The starting design is a nanobody that rests all three of its binding loops, CDR1 to CDR3, on a largely helical face of its target, an anti-sigma factor antagonist from Micromonosporaceae.

Target sequence: MNVSRHDDGAGAVRLALAGELELSTVDQLREHVTREFGTVQRPQQLVIDMAAVTFCDSTGLAALIDARATAADHHADFSVINPSRMTRTIMQVTGLLELLTGADEPCPL

Starting nanobody: QVQLVESGGGPVEAGGSLRLSCAASGRTSDRLFMAWFRQAPGKEREFLSVLFWKVGISSIADSVKGRFTMSRDPAKITVYLQMNGLKPEDTAVYYCAAARRLSLGFFSNGGGVDDWGQGTQVTVSS

In silico complex, binder last:
Amino acid sequence: MNVSRHDDGAGAVRLALAGELELSTVDQLREHVTREFGTVQRPQQLVIDMAAVTFCDSTGLAALIDARATAADHHADFSVINPSRMTRTIMQVTGLLELLTGADEPCPL
Amino acid sequence: QVQLVESGGGPVEAGGSLRLSCAASGRTSDRLFMAWFRQAPGKEREFLSVLFWKVGISSIADSVKGRFTMSRDPAKITVYLQMNGLKPEDTAVYYCAAARRLSLGFFSNGGGVDDWGQGTQVTVSS
């Protein structure tokens, strides 16, 4: 899995994930999130962009929930954007969609 | 790897209520989906509800929404299915399930379930 960091301005950081988000790869996400909130200039908003994520299991979902908890601990807004149709459906039918994406407001990017 | 033991089934009259329990043991984790399914005689297994243990958020199938609720006891690794307003059509064997990965087949007939319980019979008389 690859993680790309994008400074979207106004205190917004977007982490673009590529590949599979599962047991062998979730530590890469955790390391990037820890680094973002371990600096002096902490983000006001953290966005996880899943447009290039091809697989996400329960360990992947747990890592996204941990990222949300980390952002909340630092008073930053959090959202997941662009989950695949399969991942979005799983989030929806398990009741996790609003927690992770704020389901009432689709993000254009 | 996860052992699931259902209890609380039995006979009940139409309009009545039952609470099913499923205790989990063995190689559990907070990254587990726990779920309820049922299978009526001559029918395919039907998804009823799922709960992600890490956050305790549950979802209920539309066919039973408003009558069935799923919950957990965080002090025990135990989930519940509260069934109200029971009808004869609810007569089935009810199964507890655990899964680490979900697919669309999970929500139709339990595809990809890692561990099943033994099942508990619910019989609703008219």
């Amino acid at each position: 899995m690859n993680v790309s960091r994008h400074d979207d301005g106004a205190g917004a950081v977007r982490l673009a994930l590529a590949g599979e988000l599962e047991l062998s790869t979730v530590d890469q996400l955790r390391e990037h999130v820890t680094r973002e909130f371990g600096t002096v200039q902490r983000p006001q908003q953290l966005v996880i962009d899943m447009a290039a994520v091809t697989f996400c299991d329960s360990t992947g979902l747990a890592a996204l929930i941990d990222a949300r908890a980390t952002a909340a601990d630092h008073h930053a807004d959090f959202s997941v954007i662009n989950p695949s149709r399969m991942t979005r459906t799983i989030m929806q039918v398990t009741g996790l969609l609003e927690l992770l994406t704020g389901a009432d407001e689709p993000c254009p990017l | 790897q996860v052992q699931l033991v259902e209890s609380g089934g039995g006979p009940v009259e139409a309009g009545g209520s039952l609470r099913l329990s499923c205790a989990a043991s063995g190689r559990t984790s907070d990254r587990l989906f726990m779920a309820w399914f049922r299978q009526a005689p001559g029918k395919e297994r039907e998804f009823l509800s799922v709960l992600f243990w890490k956050v305790g958020i549950s979802s209920i199938a539309d066919s039973v929404k408003g009558r069935f609720t799923m919950s957990r006891d965080p002090a025990k690794i135990t989930v519940y299915l509260q069934m109200n307003g029971l009808k004869p059509e609810d007569t089935a064997v009810y199964y507890c399930a655990a899964a680490r990965r979900l697919s669309l087949g999970f929500f139709s007939n339990g595809g990809g379930v890692d561990d099943w319980g033994q099942g508990t019979q619910v019989t609703v008389s008219s």

Residues are numbered sequentially along each chain, not by an antibody scheme. In CDR1, R31 hydrogen-bonds through its backbone to target S58, and F33 lies against target S58, L61 and T94. CDR2 spreads V50, F52, V55 and I57 over a mostly nonpolar patch that includes target A62, I65, T94 and L96. Alongside them, binder K54 forms a salt bridge with target D66, and binder S59 hydrogen-bonds to the backbone of target V93. In CDR3, the backbone of R100 bonds to target S58, while R101, L102, L104 and F107 reach target F55, I90, T89 and V93, respectively.

All structures and binding effects here are computed, and none has been tested by experiment. Each variant is made from the best design so far, called the parent.

For the variant with S to D at position 59, predicted binding deteriorates sharply. The parent's serine bonds to the backbone of target V93 and touches target T94, whereas the variant cannot be placed with confidence. A charged aspartate cannot donate a hydrogen bond as a hydroxyl does, and it is costly to bury, which may explain the loss.

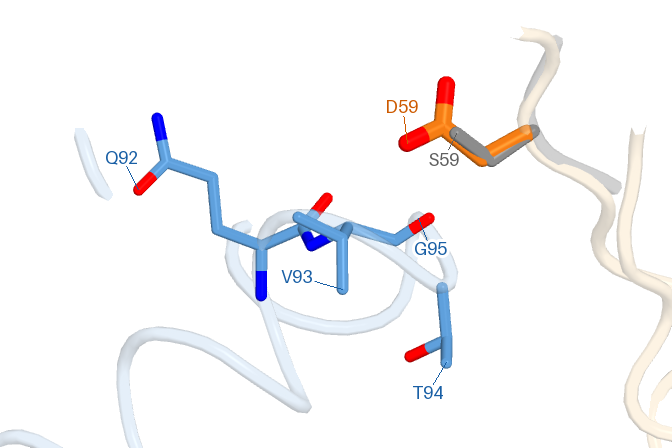
S (gray) to D (orange) at position 59, with target Q92, V93, T94 and G95 in blue and the variant laid onto the parent's pose. Dashes in these pictures mark polar contacts in a single prediction; a bond that most other predictions lack is treated as absent in the text.

The variant with R to I at position 100 is expected to keep about the parent's affinity. A backbone hydrogen bond to target S58 survives, although the bond between the two main chains is lost, and binder I57 gains contact with target L99. The arginine acts through its backbone, so its charge seems dispensable. With no clear gain, the parent stays.

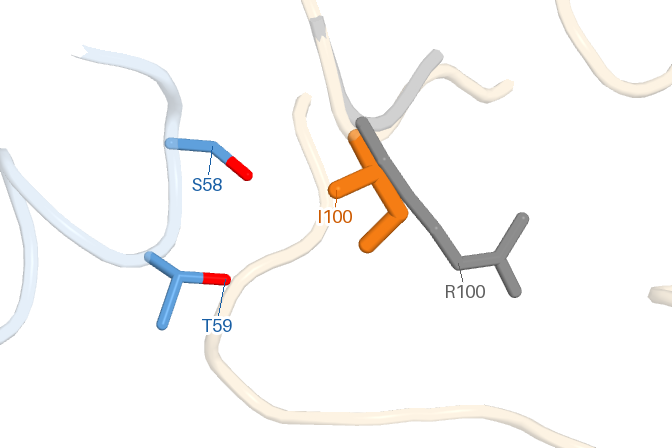
R to I at position 100, beside target S58 and T59.

Compared with the parent, the variant with R to S at position 100 is predicted to bind far worse. It has no reliable pose, so the fate of the bonds to target S58 is unknown. Serine offers the same backbone groups as arginine and isoleucine, and the contacts do not explain the difference. The edit is dropped.

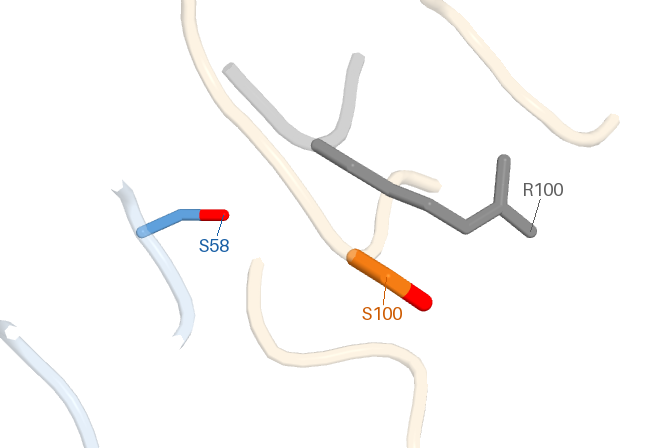
R to S at position 100, beside target S58.

With R to N at position 31, F to Y at 33, R to S at 100 and L to F at 104, modeled binding deteriorates greatly. The parent's residues reach from target S58 to M86 and T89, but no trustworthy arrangement emerges for their replacements. S100 is already damaging alone in this parent, so the other edits cannot be judged. None is kept.

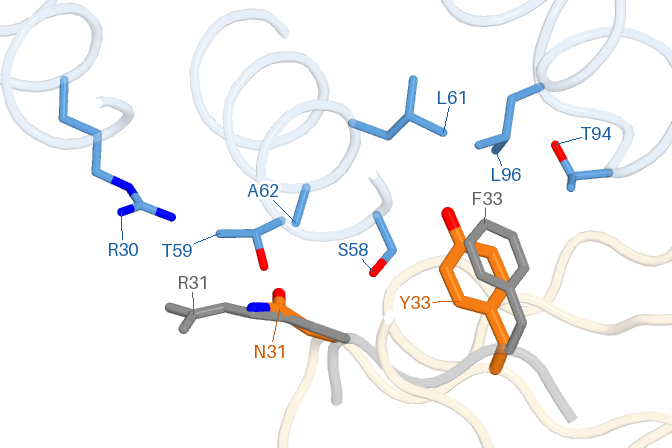
F to Y at position 33 and R to N at 31, near target S58, T59, L61 and T94.

The variant with R to N at position 31 and F to M at 106 is expected to gain affinity. Binder N31 keeps the backbone bond to target S58, gives up contact with target A62 and adds a hydrogen bond to target T59. A short amide plausibly suits that hydroxyl-bearing corner. Position 106 has no steady target contact before or after, but an indirect contribution cannot be excluded. Both edits pass into the new parent.

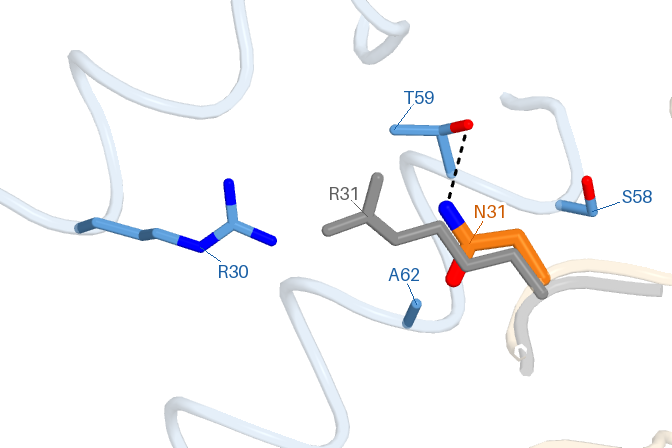
R to N at position 31, with target R30, S58, T59 and A62.

Set against this parent, the variant with R to S at both positions 100 and 101 is judged about equal in predicted binding. S100 retains a backbone bond to target S58, while S101 loses the arginine's contact with target F55 and binder N31 loses its bond to target T59. Serine at 100 is thus tolerated here, so its effect appears to depend on the surrounding sequence. The parent is unchanged.

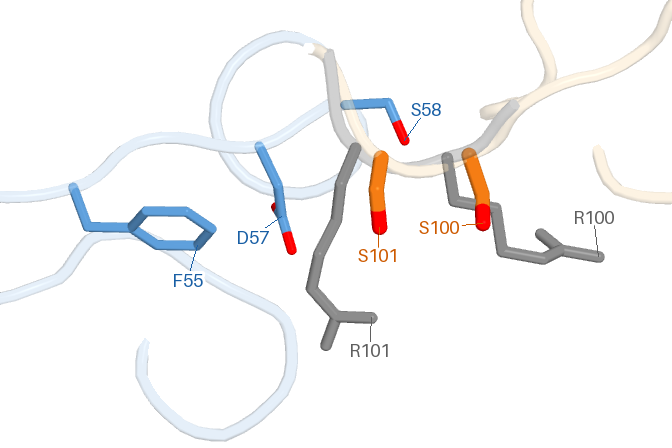
R to S at positions 100 and 101, with target F55, D57 and S58.

For the variant with N to R at position 31 and K to R at 54, computed binding falls steeply, and the parent stands. No dependable pose remains. The first edit restores a residue that the starting design accommodates, which casts suspicion on the second without isolating it. Lysine lies along target A62 and I65 while pairing with D66, and arginine's broader tip may fit poorly despite having the same charge.

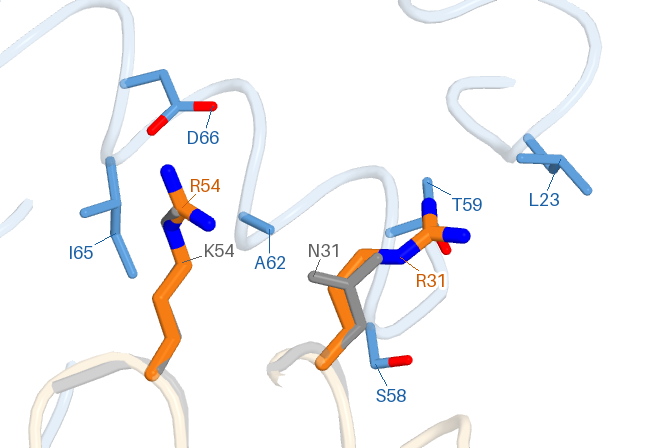
N to R at position 31 and K to R at 54, laid onto the parent's pose near target S58, T59, A62, I65 and D66.

The variant with N to M at position 31, V to Y at 55, R to K at 100 and R to I at 101 is predicted to lose much of its affinity. Its placement on the target is uncertain. Methionine lacks the amide that bonds to target T59, and tyrosine may crowd the spot where valine meets target I65, but the effects cannot be separated. All four edits are discarded.

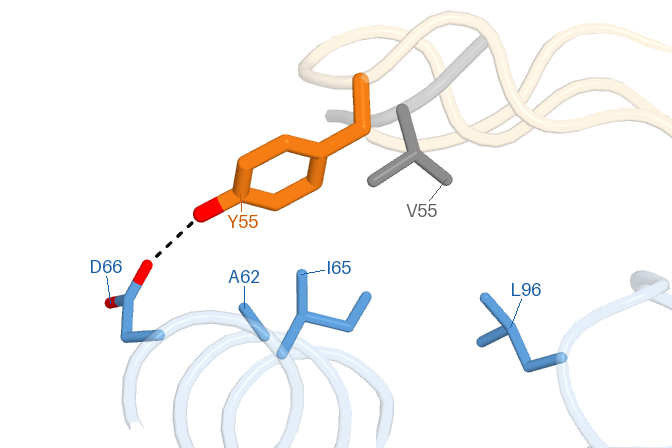
V to Y at position 55, with target A62, I65, D66 and L96.

Relative to the parent, the variant with F to N at position 52, I to S at 57, R to I at 101 and L to H at 104 is modeled as binding worse. The nanobody sits differently: N52 and S57 bond to the backbone of target V93, I101 meets target D57, and H104 bonds to target T54, C56 and T87. These new bonds apparently do not repay the nonpolar packing that F52 and I57 supply around target I65 and L96. The parent is retained.

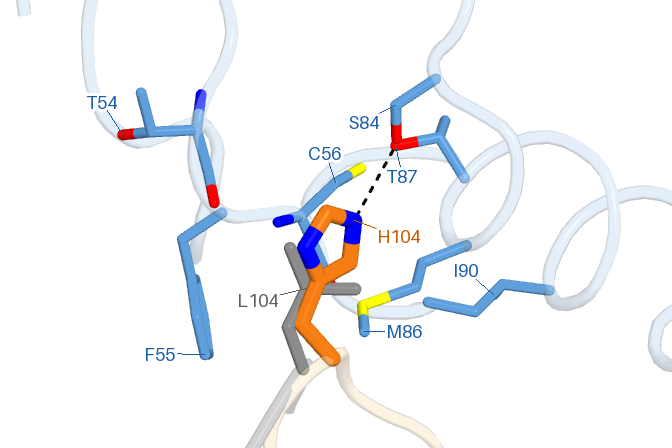
L to H at position 104, with the parent laid onto the new pose near target T54, F55, C56, M86 and T87.

For the variant with L to I at position 102, predicted binding persists essentially unchanged. Isoleucine still touches target I90 and also reaches T94, while the bond from binder N31 to target T59 and the contact of binder R101 with target F55 disappear. Either branched hydrocarbon seems to suit this site, and the parent keeps its leucine.

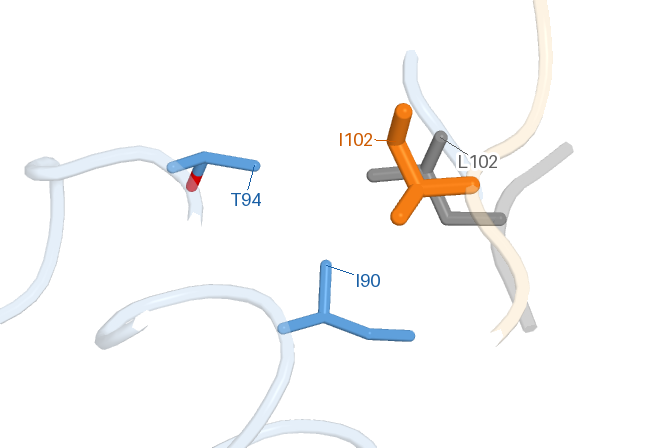
L to I at position 102, with target I90 and T94.

The variant with F to K at position 33 is expected to suffer a large loss of affinity. The parent's ring nestles among target S58, L61, T94 and L96, and with lysine no convincing pose is found. The likely cause is the exchange of a broad nonpolar surface for a flexible chain whose charge has no obvious partner. F33 stays.

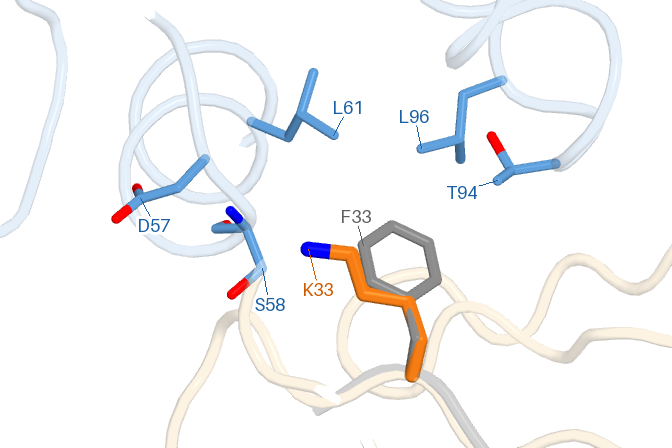
F to K at position 33, laid onto the parent's pose among target D57, S58, L61, T94 and L96.

Weighed against the parent, the variant with N to G at position 31, S to A at 58, L to W at 102 and F to L at 107 has weaker computed binding. G31 cannot make the side-chain bond to target T59. A58 and L107 fall short of target T94, although W102 still meets target I90. Binder F33 and I57 both lose target L96, and binder D30 gains a salt bridge with target R30 but approaches the like charge of target D66. Several small costs may add up, and the edits are set aside.

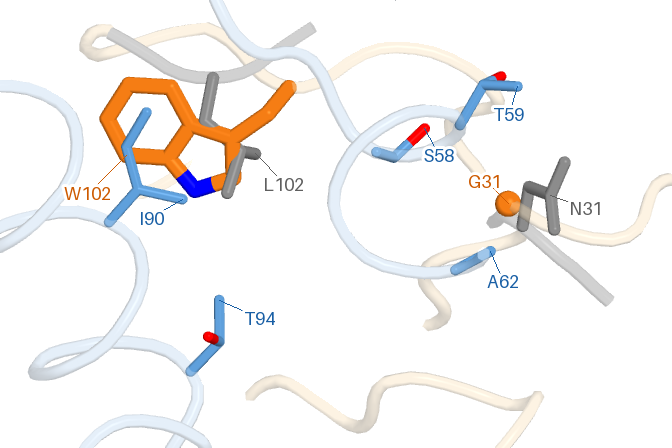
N to G at position 31 and L to W at 102, with target S58, T59, A62, I90 and T94.

With S to T at position 59, A to S at 99, L to I at 102 and G to P at 105, predicted binding improves. Binder T59 preserves the bond to the backbone of target V93 and now packs against that residue too, presumably through its extra methyl group. I102 touches target D57 as well as I90, while binder N31, F33 and R101 shed some packing. S99 and P105 make no steady target contact, though proline may stiffen CDR3. No single edit can claim the gain, and all four enter the new parent.

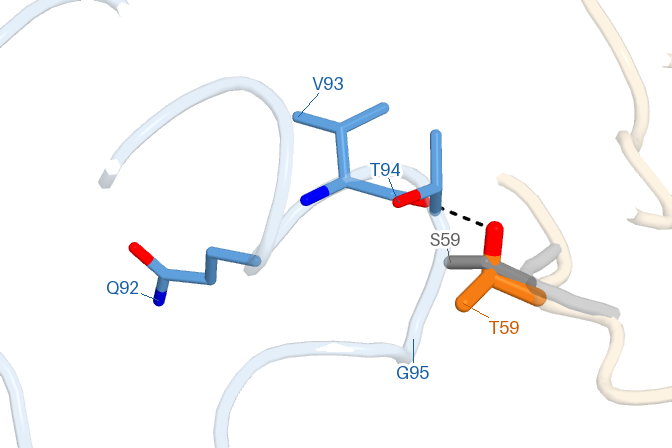
S to T at position 59, with target Q92, V93, T94 and G95.

The variant with F to E at position 33, K to R at 54, T to I at 59 and I to T at 102 is expected to bind far more weakly. It yields no reliable complex and is not kept. Plausible causes include a charge facing target L61, the missing hydroxyl beside target V93 and a more polar neighbor for target I90.

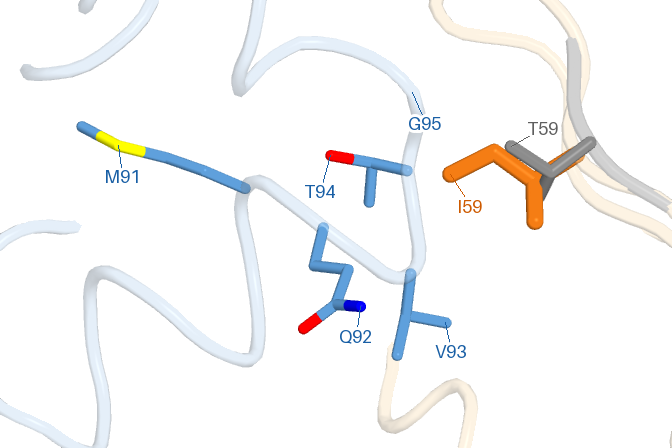
T to I at position 59, laid onto the parent's pose beside target M91 through G95.

Next to the parent, the variant with N to W at position 31, K to N at 54, T to I at 59 and I to M at 102 rates far worse in modeled binding. Its pose is unresolved. Asparagine cannot form the salt bridge to target D66, nor isoleucine the side-chain bond to target V93, and either loss could contribute. The parent carries on.

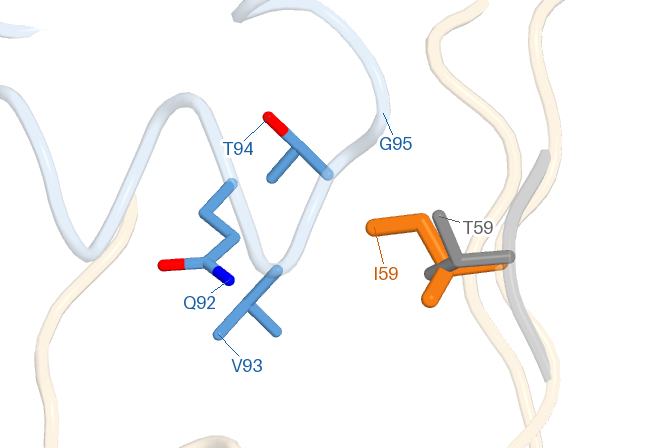
T to I at position 59, laid onto the parent's pose beside target Q92 through G95.

For the variant with M to F at position 34, computed binding improves, and the edit is kept. Neither side chain steadily touches the target, so contacts do not explain the gain. This position usually points into the nanobody's core, where a ring might help support CDR1 and the neighboring F33.

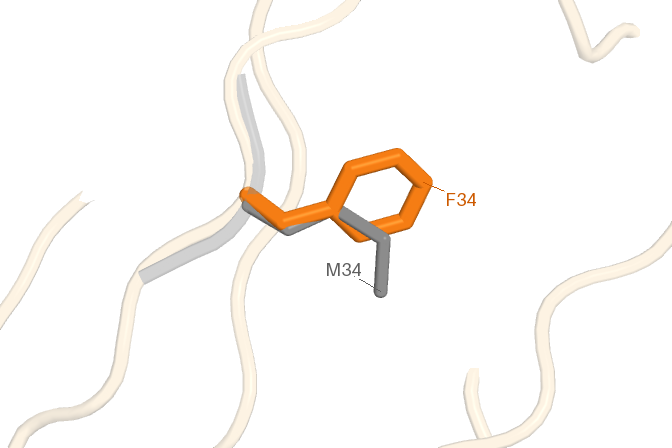
M to F at position 34, with no target residue close enough to be drawn.

This variant is the best design overall and is predicted to bind far better than the start. It carries the new residues N31, F34, T59, S99, I102, P105 and M106.

Final nanobody: QVQLVESGGGPVEAGGSLRLSCAASGRTSDNLFFAWFRQAPGKEREFLSVLFWKVGISTIADSVKGRFTMSRDPAKITVYLQMNGLKPEDTAVYYCAASRRISLPMFSNGGGVDDWGQGTQVTVSS

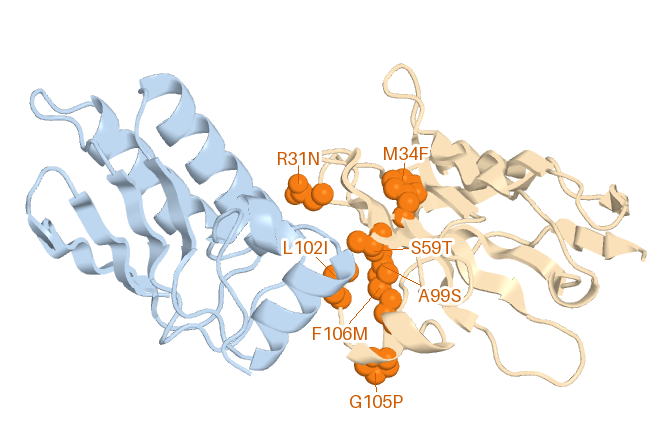
The whole final complex, with the target pale blue, the binder pale orange and side chains that differ from the start as orange spheres.

For this target, the predictions favor a nonpolar center with well-placed polar groups around it. Aromatic F33 and F52, helped by V50, V55 and I57, cover the surface around target L61, I65, T94 and L96. Leucine or isoleucine at binder position 102 suits target I90, while binder L104 and F107 cover target T89 and V93. The favored polar set is a small hydroxyl side chain at binder position 59 for the backbone of target V93, lysine at 54 for target D66, and asparagine at 31, whose backbone joins that of position 100 in holding target S58.

The predictions disfavor lysine at binder position 33 and aspartate at 59, and they make serine at 100 a risk that depends on context. On the weaker evidence of combined edits, they also argue against replacing K54, removing the hydroxyl at 59, or trading the nonpolar side chains at 52 and 57 for small polar ones.